# Editing a helical minibinder against a Thiofilum DUF4124 protein

The helical site on this DUF4124 domain-containing protein from Thiofilum posed a mixed chemical problem. Its leucines offered nonpolar surface, but they lay among acidic and basic side chains that are costly to bury without a partner. Every binding verdict below rests on predicted structures, and neither structures nor outcomes were measured.

Target: MTKSAYFLLSYMIMCTAMPVQAQLYRWVDAEGKVTYSDKIPPQATNLGHAELNKQGTTVKVAPPAKTAAEINAANEAKLKQQQLAEKAKYKAELERNLTDSYATVDELVAVYENRLSLQKSTLSQLRDTRAKLATELAKQREKLAKIKDKDQIKTLEGFIKTSEADLNTYDKAIEQGLMETLKINEQYEADKKRLEELLADKAAKTGSSGSTSVTPETPAAN

Starting binder: MKKELLKALAELLKIYKKVRKFFEELSENPDIDNSPEYQEAKAIFDFVNSILFELIDAYFDEDDD

The predicted pose of the binder on its target:
């Protein structure tokens, strides 16, 4: 650092240290005593204070600082509020998509039945493959009980271990397929109920105000 | 009936998941295959698995409503 930098730094410190206009502060210290001073010590900033004018009248009150527990609770509440707001926004988007995607409840039912039919087919295929693998594993275990050659035993034990891992993979896939089936059913029940409500509300509003501007499209001549 | 089957599937899935994970953890030990605990866990898992498949079949047969 150059000597000019030291002079500038010293000058800045000197300028910031010069205010002699005493702002009077009042606070309750850690011992419960009312204290007045022109400067609040750092330990007292958490206790709250009042700023006084020259007549001794309170012109500003600074409340006590929040504790770490209060700050953590506020942050958790804010995060939860943000999560609720995003869920509400997503729900509102889903409702707009419902009325844009489905003119009737029967259309929604058909789409969800197709999704559930795909899950049924997927689960059936996984179960069939698992059953074949389980049958082959049982045959391998019967064969192992009859073999006496140590090299053949070790080889077959390796195949059995692999087949057991494959069974577990299919069991995981079946679990996940069933979890998805349950999720689709929850979505179906919620969407069906909500679409029925939205279409009923739309019909009520159209019935109240639509009697003056009904322009039905010409039906097919069939 | 279909809602009751869905509820039963959901509850059984919780049990199935715990038993499958327990069995998977036991299978990571190469010396466990002969233990009575492993054989008992395997029998329980096979039983839960058979019930799960029966409930899956019953649920999809009730889809017509």
């Amino acid at each position: 650092m150059t000597k000019s930098a030291y002079f500038l730094l010293s000058y800045m410190i000197m300028c910031t240290a010069m205010p002699v206009q005493a702002q009077l502060y009042r606070w309750v210290d850690a011992e419960g005593k009312v204290t007045y001073s022109d400067k609040i010590p750092p330990q007292a900033t958490n206790l709250g204070h009042a700023e006084l004018n020259k007549q001794g009248t309170t012109v500003k009150v600074a409340p006590p600082a929040k504790t770490a527990a209060e700050i953590n609770a506020a942050n958790e509440a804010k995060l939860k509020q943000q999560q609720l707001a995003e869920k509400a926004k997503y729900k509102a988007e889903l409702e707009r998509n419902l009325t844009d995607s489905y003119a009737t409840v029967d259309e929604l039912v058909a789409v969800y039945e197709n999704r559930l039919s795909l899950q049924k087919s997927t689960l059936s295929q996984l179960r069939d493959t698992r059953a074949k693998l389980a049958t082959e594993l049982a045959k391998q275990r019967e064969k192992l009980a009859k073999i006496k050659d140590k090299d053949q035993i070790k080889t077959l034990e390796g195949f059995i271990k692999t087949s057991e891992a494959d069974l577990n993979t299919y069991d995981k896939a079946i679990e996940q397929g069933l979890m998805e089936t349950l999720k689709i059913n929850e979505q179906y029940e919620a969407d069906k109920k909500r679409l029925e409500e939205l279409l009923a509300d739309k019909a009520a509003k159209t019935g109240s105000s639509g009697s003056t501007s009904v322009t039905p499209e010409t039906p097919a001549a069939n | 009936m279909k809602k009751e089957l869905l509820k039963a599937l959901a509850e059984l899935l919780k049990i199935y998941k715990k038993v499958r994970k327990f069995f998977e953890e036991l299978s990571e030990n190469p010396d466990i295959d002969n233990s009575p605990e492993y054989q008992e866990a395997k029998a329980i898992f096979d039983f839960v698995n058979s019930i799960l498949f029966e409930l899956i079949d019953a649920y999809f047969d009730e889809d017509d409503d």

The binder had 65 residues, so any residue numbered above 100 belongs to the target. Each round edited the best design so far, called the reference, and was compared with it.

## Round 1: Y16H+Y59F

Y16, on the binder's first helix, hydrogen-bonded to the backbone of target D171 and lay against E175. Y59, on the third helix, hydrogen-bonded to N185. The pair was flagged for lower predicted affinity and dropped. The binder shifted, with H16 only grazing E175 and F59 finding no steady partner. Removing both hydroxyls may have loosened two anchors at once.

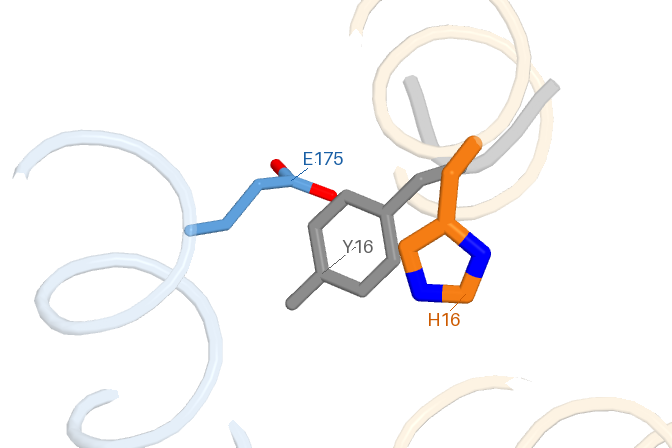
Y16H near target E175, with the old side chain gray, the new one orange and target residues blue. These views use one predicted model apiece and draw its polar contacts as dashes; only those that persist from model to model count as bonds in the text.

## Round 2: K17L+F60M

K17 rested against target E175, and F60, late in the third helix, against K120 and L123. Taken together, the edits appeared to disfavor binding in the model and were discarded. L17 reached M179 instead, M60 lay along L123, S124 and R127, and Y16 lost its backbone hydrogen bond. Flexible methionine may have been a poor substitute for a flat ring.

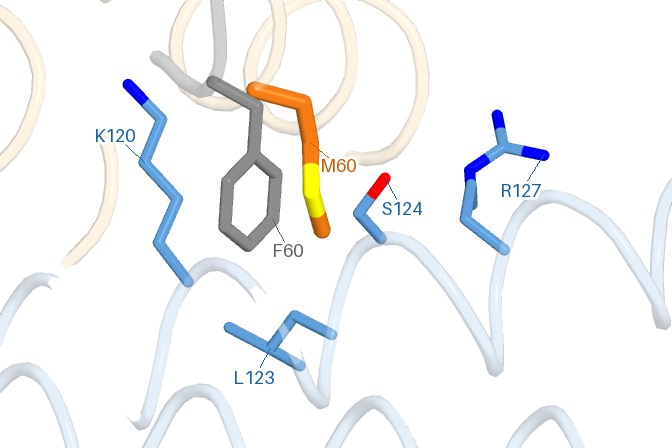
F60M with target K120, L123, S124 and R127.

## Round 3: L9F+F53Y

First-helix L9 had no steady contact, while third-helix F53 sat against target R127 and I174. Predicted affinity went down, so the reference stayed. F9 reached L178, T181 and L182, and Y53 kept the old partners, but the L13–E175 and F60–L123 contacts and the E24–N168 hydrogen bond disappeared. The added bulk possibly gained local packing at the expense of the wider fit.

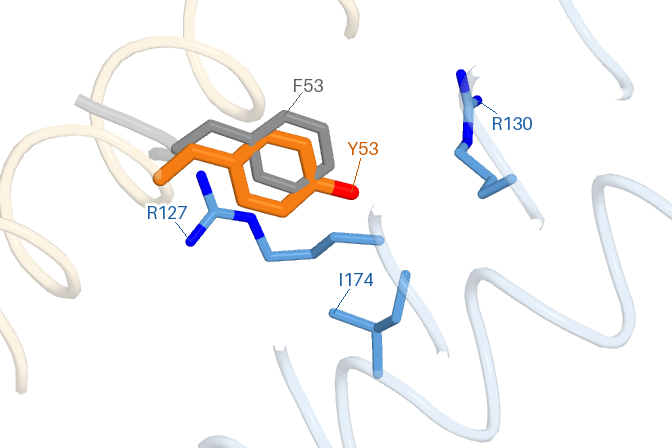
F53Y with target R127, R130 and I174.

## Round 4: N49E+D57W

On the third helix, N49 brushed target R130 and D171, and D57 formed a salt bridge with R127. According to the structural model, the pair sharply decreased binding, and it was rejected. The binder could not be placed reliably, so any reason is tentative: tryptophan removed a charge partner for R127, and glutamate may have brought like charge toward D171.

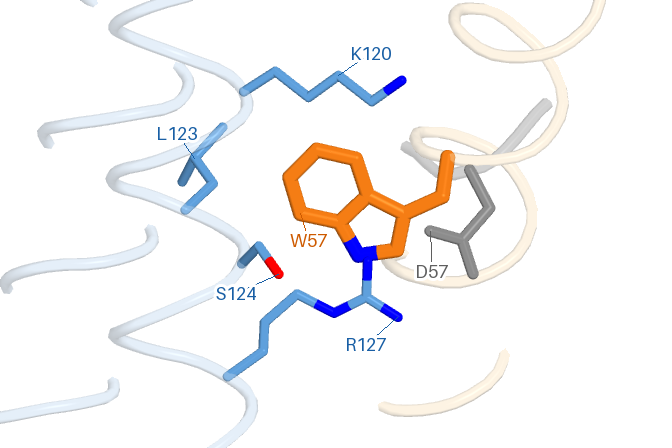
D57W overlaid on the reference pose, with target K120, L123, S124 and R127.

## Round 5: Y16H+K17V

These first-helix neighbors both touched target E175, and Y16 also bonded to the D171 backbone. The pair merited a look because it improved predicted binding, and it became the reference. H16 lay against both acids and hydrogen-bonded to E175, V17 kept touching E175, and R20 gained packing on N168 and E175. Shorter side chains may have let the helix settle closer. Since Y16H had also appeared in round 1, any benefit seemed to depend on its companions.

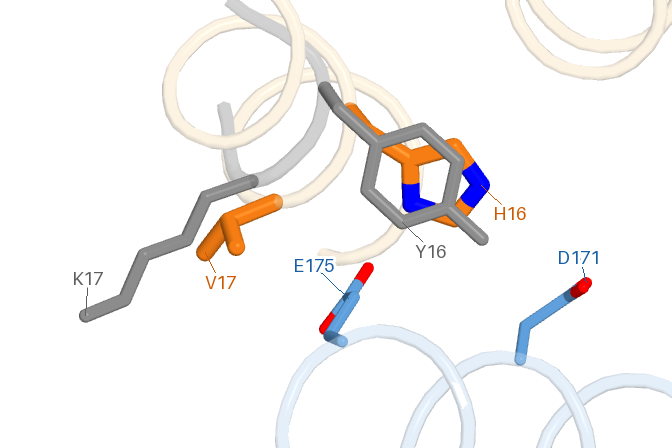
Y16H+K17V with target D171 and E175.

## Round 6: A10K+Y59F

First-helix A10 now only grazed target L182, and Y59 still hydrogen-bonded to N185. Edited this way, the binder was expected to bind more strongly, and both changes were carried forward. K10 remained peripheral, but F59 settled against T181 and N185, while L9 picked up L182 and F60 reached T181. Closer packing plausibly outweighed the lost hydrogen bond, although F59 had found no such seat in round 1.

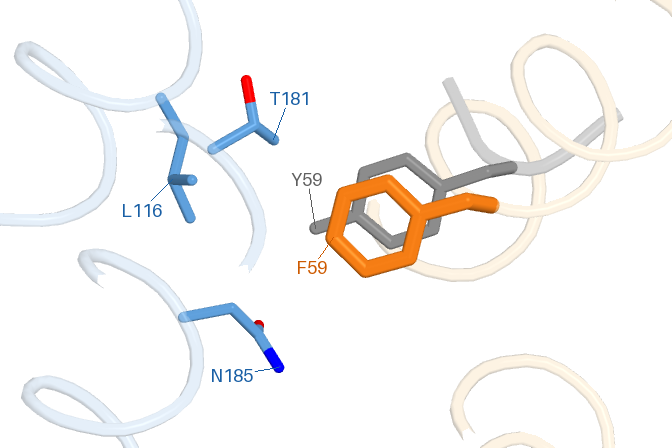
Y59F with target L116, T181 and N185.

## Round 7: L9W+H16R

L9 now nestled against target L178 and L182, and H16 hydrogen-bonded to E175. The variant was flagged for a large fall in predicted affinity and set aside. W9 added T181, and R16 exchanged E175 for a salt bridge and backbone hydrogen bond with D171. However, F59 lost T181 and F60 lost L123. As in round 3, a large ring at position 9 may have crowded the interface.

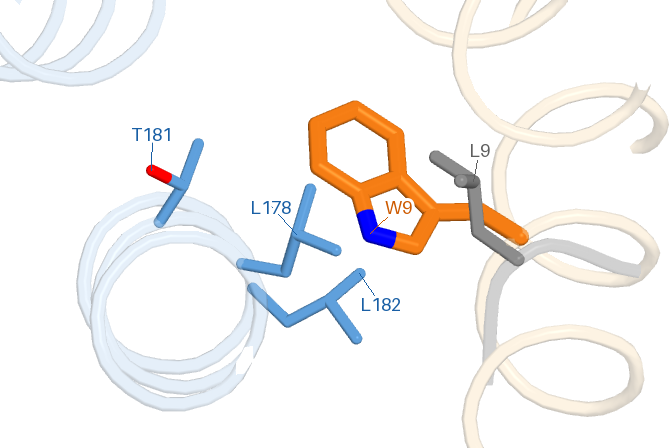
L9W with target L178, T181 and L182.

## Round 8: R20Y+F53L

First-helix R20 spanned target N168, D171 and K172 and formed a salt bridge with E175. F53 covered R127, R130 and I174. As a pair, the edits appeared to disfavor modelled binding heavily and were not kept. No dependable pose emerged. Losing a charge partner in the acidic patch and a broad ring on the other helix probably removed too much at once.

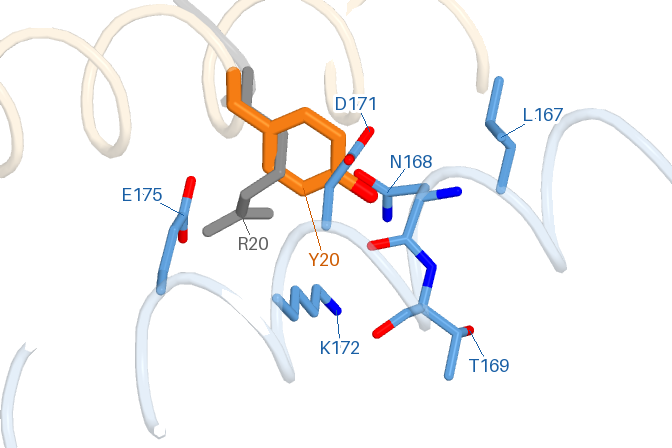
R20Y overlaid on the reference pose, with target N168, D171, K172 and E175.

## Round 9: K10R+F45Y

K10 skimmed target L182, and third-helix F45 leaned on D171. Predicted affinity stayed about the same, and the reference stood. R10 only brushed L182 and E186, while Y45 hydrogen-bonded to D171. That bond may merely have repaid the cost of taking water away from the two polar groups.

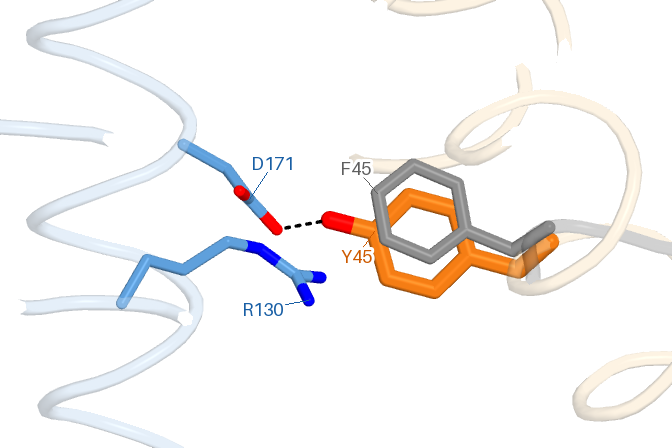
F45Y with target R130 and D171.

## Round 10: F59S+F60M

F59 lay against target T181 and N185, and F60 against K120, L123 and T181. The model showed a steep decrease in binding, and the pair was discarded. The binder moved, S59 hardly reached N185, and H16 lost its bond to E175. M60 touched L116, K120, T181 and N185, but one flexible chain apparently could not replace two rings.

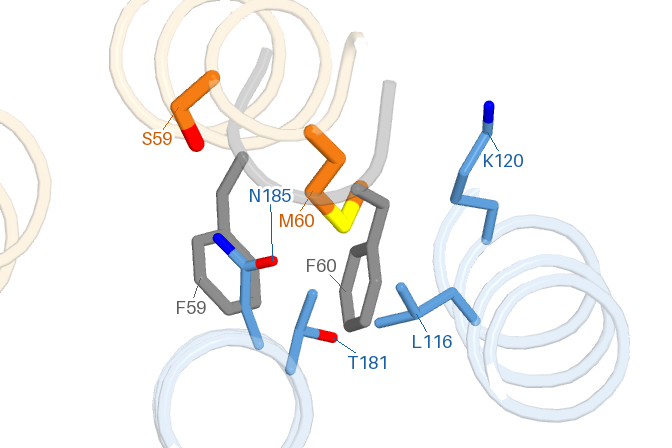
F59S+F60M with target L116, K120, T181 and N185.

## Round 11: K42E+I56M

On the third helix, K42 sat near the like charge of target R141, and I56 touched L178. The notable result was that predicted binding hardly moved, so neither edit was kept. E42 formed a salt bridge with R141, and M56 added L123. Both looked favorable, and the contacts did not explain the lack of gain.

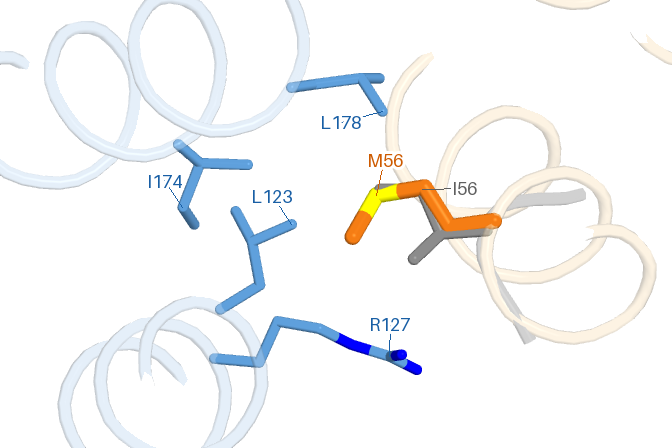
I56M with target L123, R127, I174 and L178.

## Round 12: S27H+F53E

First-helix S27 made a backbone-mediated hydrogen bond with target K161, and F53 covered R127, R130 and I174. With these edits, the binder was expected to bind about as strongly, leaving the reference unchanged. H27 hydrogen-bonded to E164, and E53 formed a salt bridge and backbone hydrogen bond with R127. These polar contacts may have offset the lost ring.

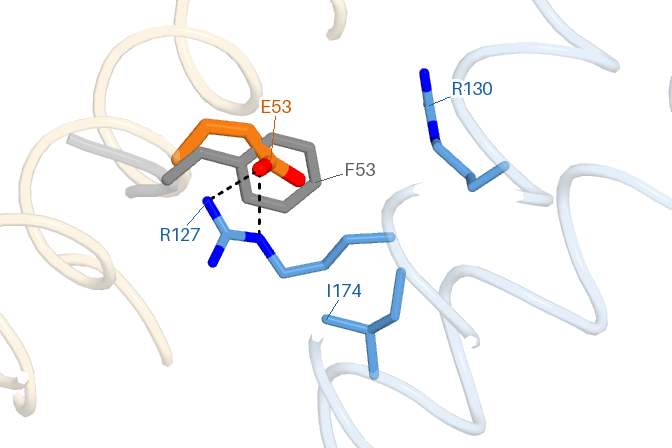
F53E with target R127, R130 and I174.

## Round 13: Y38N+F45L

Early in the third helix, Y38 hydrogen-bonded to target E164 and F45 leaned on D171. The pair was flagged for higher predicted affinity and became the reference. N38 had no steady partner, and L45 only grazed R130 and D171. The gains lay elsewhere: K2 paired with E189, H16 regained D171, and N34 hydrogen-bonded to K161, though some nonpolar contacts were lost. Trimming the rings may have let the binder's polar groups approach this charged surface.

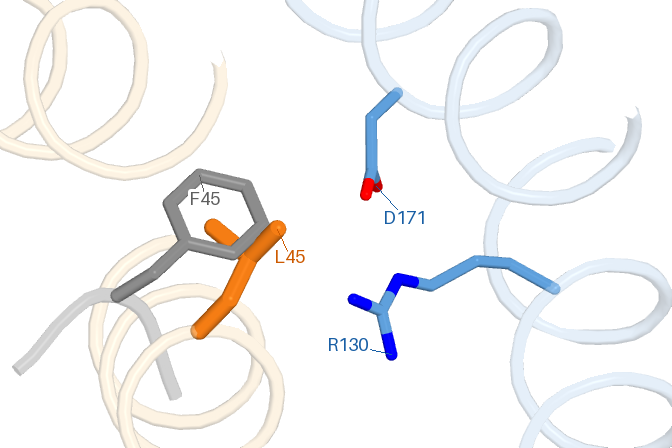
F45L with target R130 and D171.

## Round 14: D31T+S35L

Neither D31, in the second helix, nor S35, in the following loop, touched the target steadily. Together, the edits appeared strongly unfavorable to predicted binding and were dropped. The new residues made no steady contact either, yet the binder shifted and lost the L9–L178 and H16–D171 contacts. The cause was unclear, though aspartate and serine often cap helices and may have supported the binder's shape.

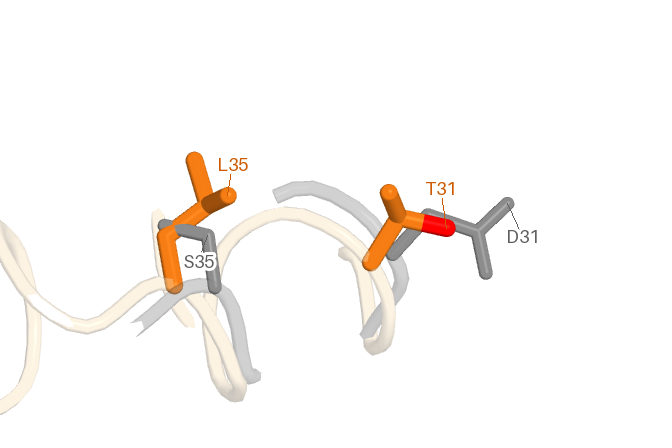
Close-up of D31T+S35L, with no target residue near enough to draw.

## Round 15: P30M+K42F

Second-helix P30 had no steady contact. K42 now formed a salt bridge with target E164, despite lying near R141 and K161. Predicted affinity fell far, and the reference stayed. M30 found no lasting partner, F42 only brushed N168, and the shifted binder lost the K2–E189 bridge. A ring probably suited this charged patch poorly, though losing proline's rigidity could also have mattered.

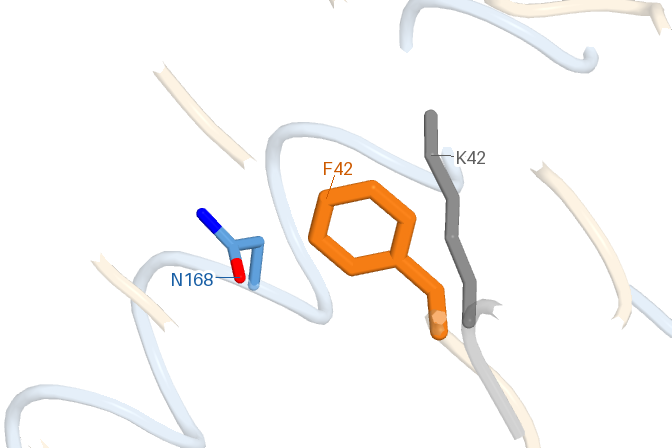
K42F with target N168.

## Round 16: K42F+N49S

K42 paired with target E164, while N49 lay against R130 and hydrogen-bonded to D171. According to the model, the edits greatly decreased binding, and they were rejected. The pose shifted, F42 again only skimmed N168, and S49 bonded to E175 instead. The repeated pattern cast suspicion on K42F, although it was never tested alone.

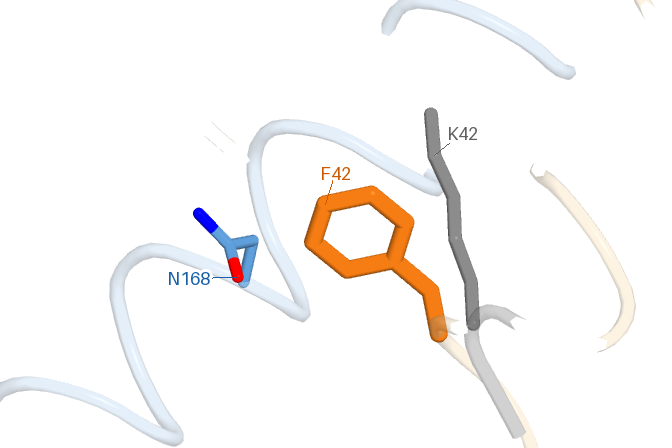
K42F beside target N168.

## Round 17: K10A+F60I

K10 grazed target L182, and F60 rested on L116, K120 and T181. This pair stood out for badly impairing predicted binding and was not kept. A10 packed against L182, but I60 touched only S124, and the displaced binder lost its links to E189, K161 and R141. Branched isoleucine probably lacked the ring's reach, though undoing A10K may have contributed.

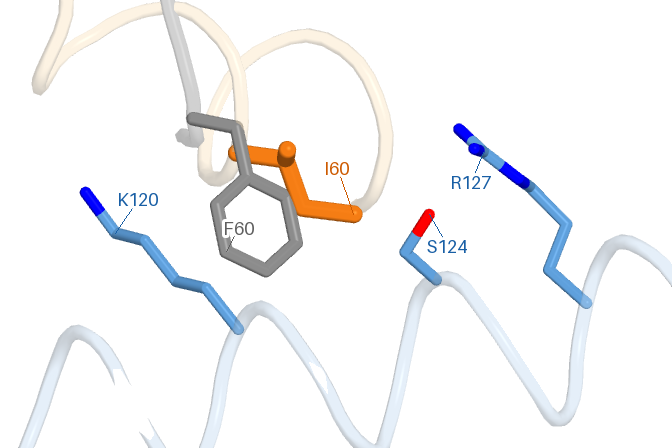
F60I with target K120, S124 and R127.

## The final design

The best design came from round 13 and carried A10K+Y16H+K17V+Y38N+F45L+Y59F. Its predicted binding was far better than the start's, with a confidently modelled interface.

Final binder: MKKELLKALKELLKIHVKVRKFFEELSENPDIDNSPENQEAKAILDFVNSILFELIDAFFDEDDD

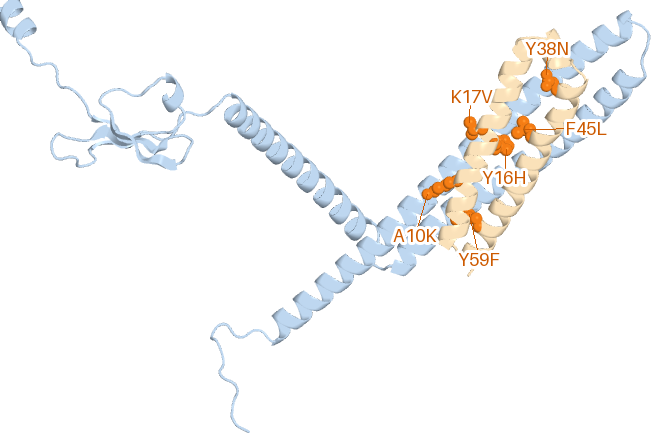
The final complex, with the target pale blue, the binder pale orange and side chains that differ from the start as orange spheres.

## What this target wants from a binder

The predictions favored medium-sized aliphatic side chains around target L178, supplied by binder L9, L13, L52 and I56. They also favored rings at 59 and 60, with F59 against T181 and N185 and F60 against L116, K120 and T181. F53 covered L123, R127 and I174, although glutamate there was tolerated alongside S27H.

At the target's acidic D171 and E175, the preferred arrangement combined compact H16 and V17 with hydrogen bonding from N49 and a salt bridge from R20, while smaller residues at 38 and 45 helped as a pair. Complementary charges completed the modelled interface: binder K2 with target E189, E24 with K172, D33 with K161, K42 with E164, D46 with R130 and D57 with R127.

The predictions argued against large rings at 9, aromatics replacing the charges at 20, 42 or 57, loss of the ring at 60, and nonpolar changes around the second helix and its loop. Because edits always came in pairs, these preferences remain inferences about each position, and an extra salt bridge or hydrogen bond was no guarantee of better predicted binding.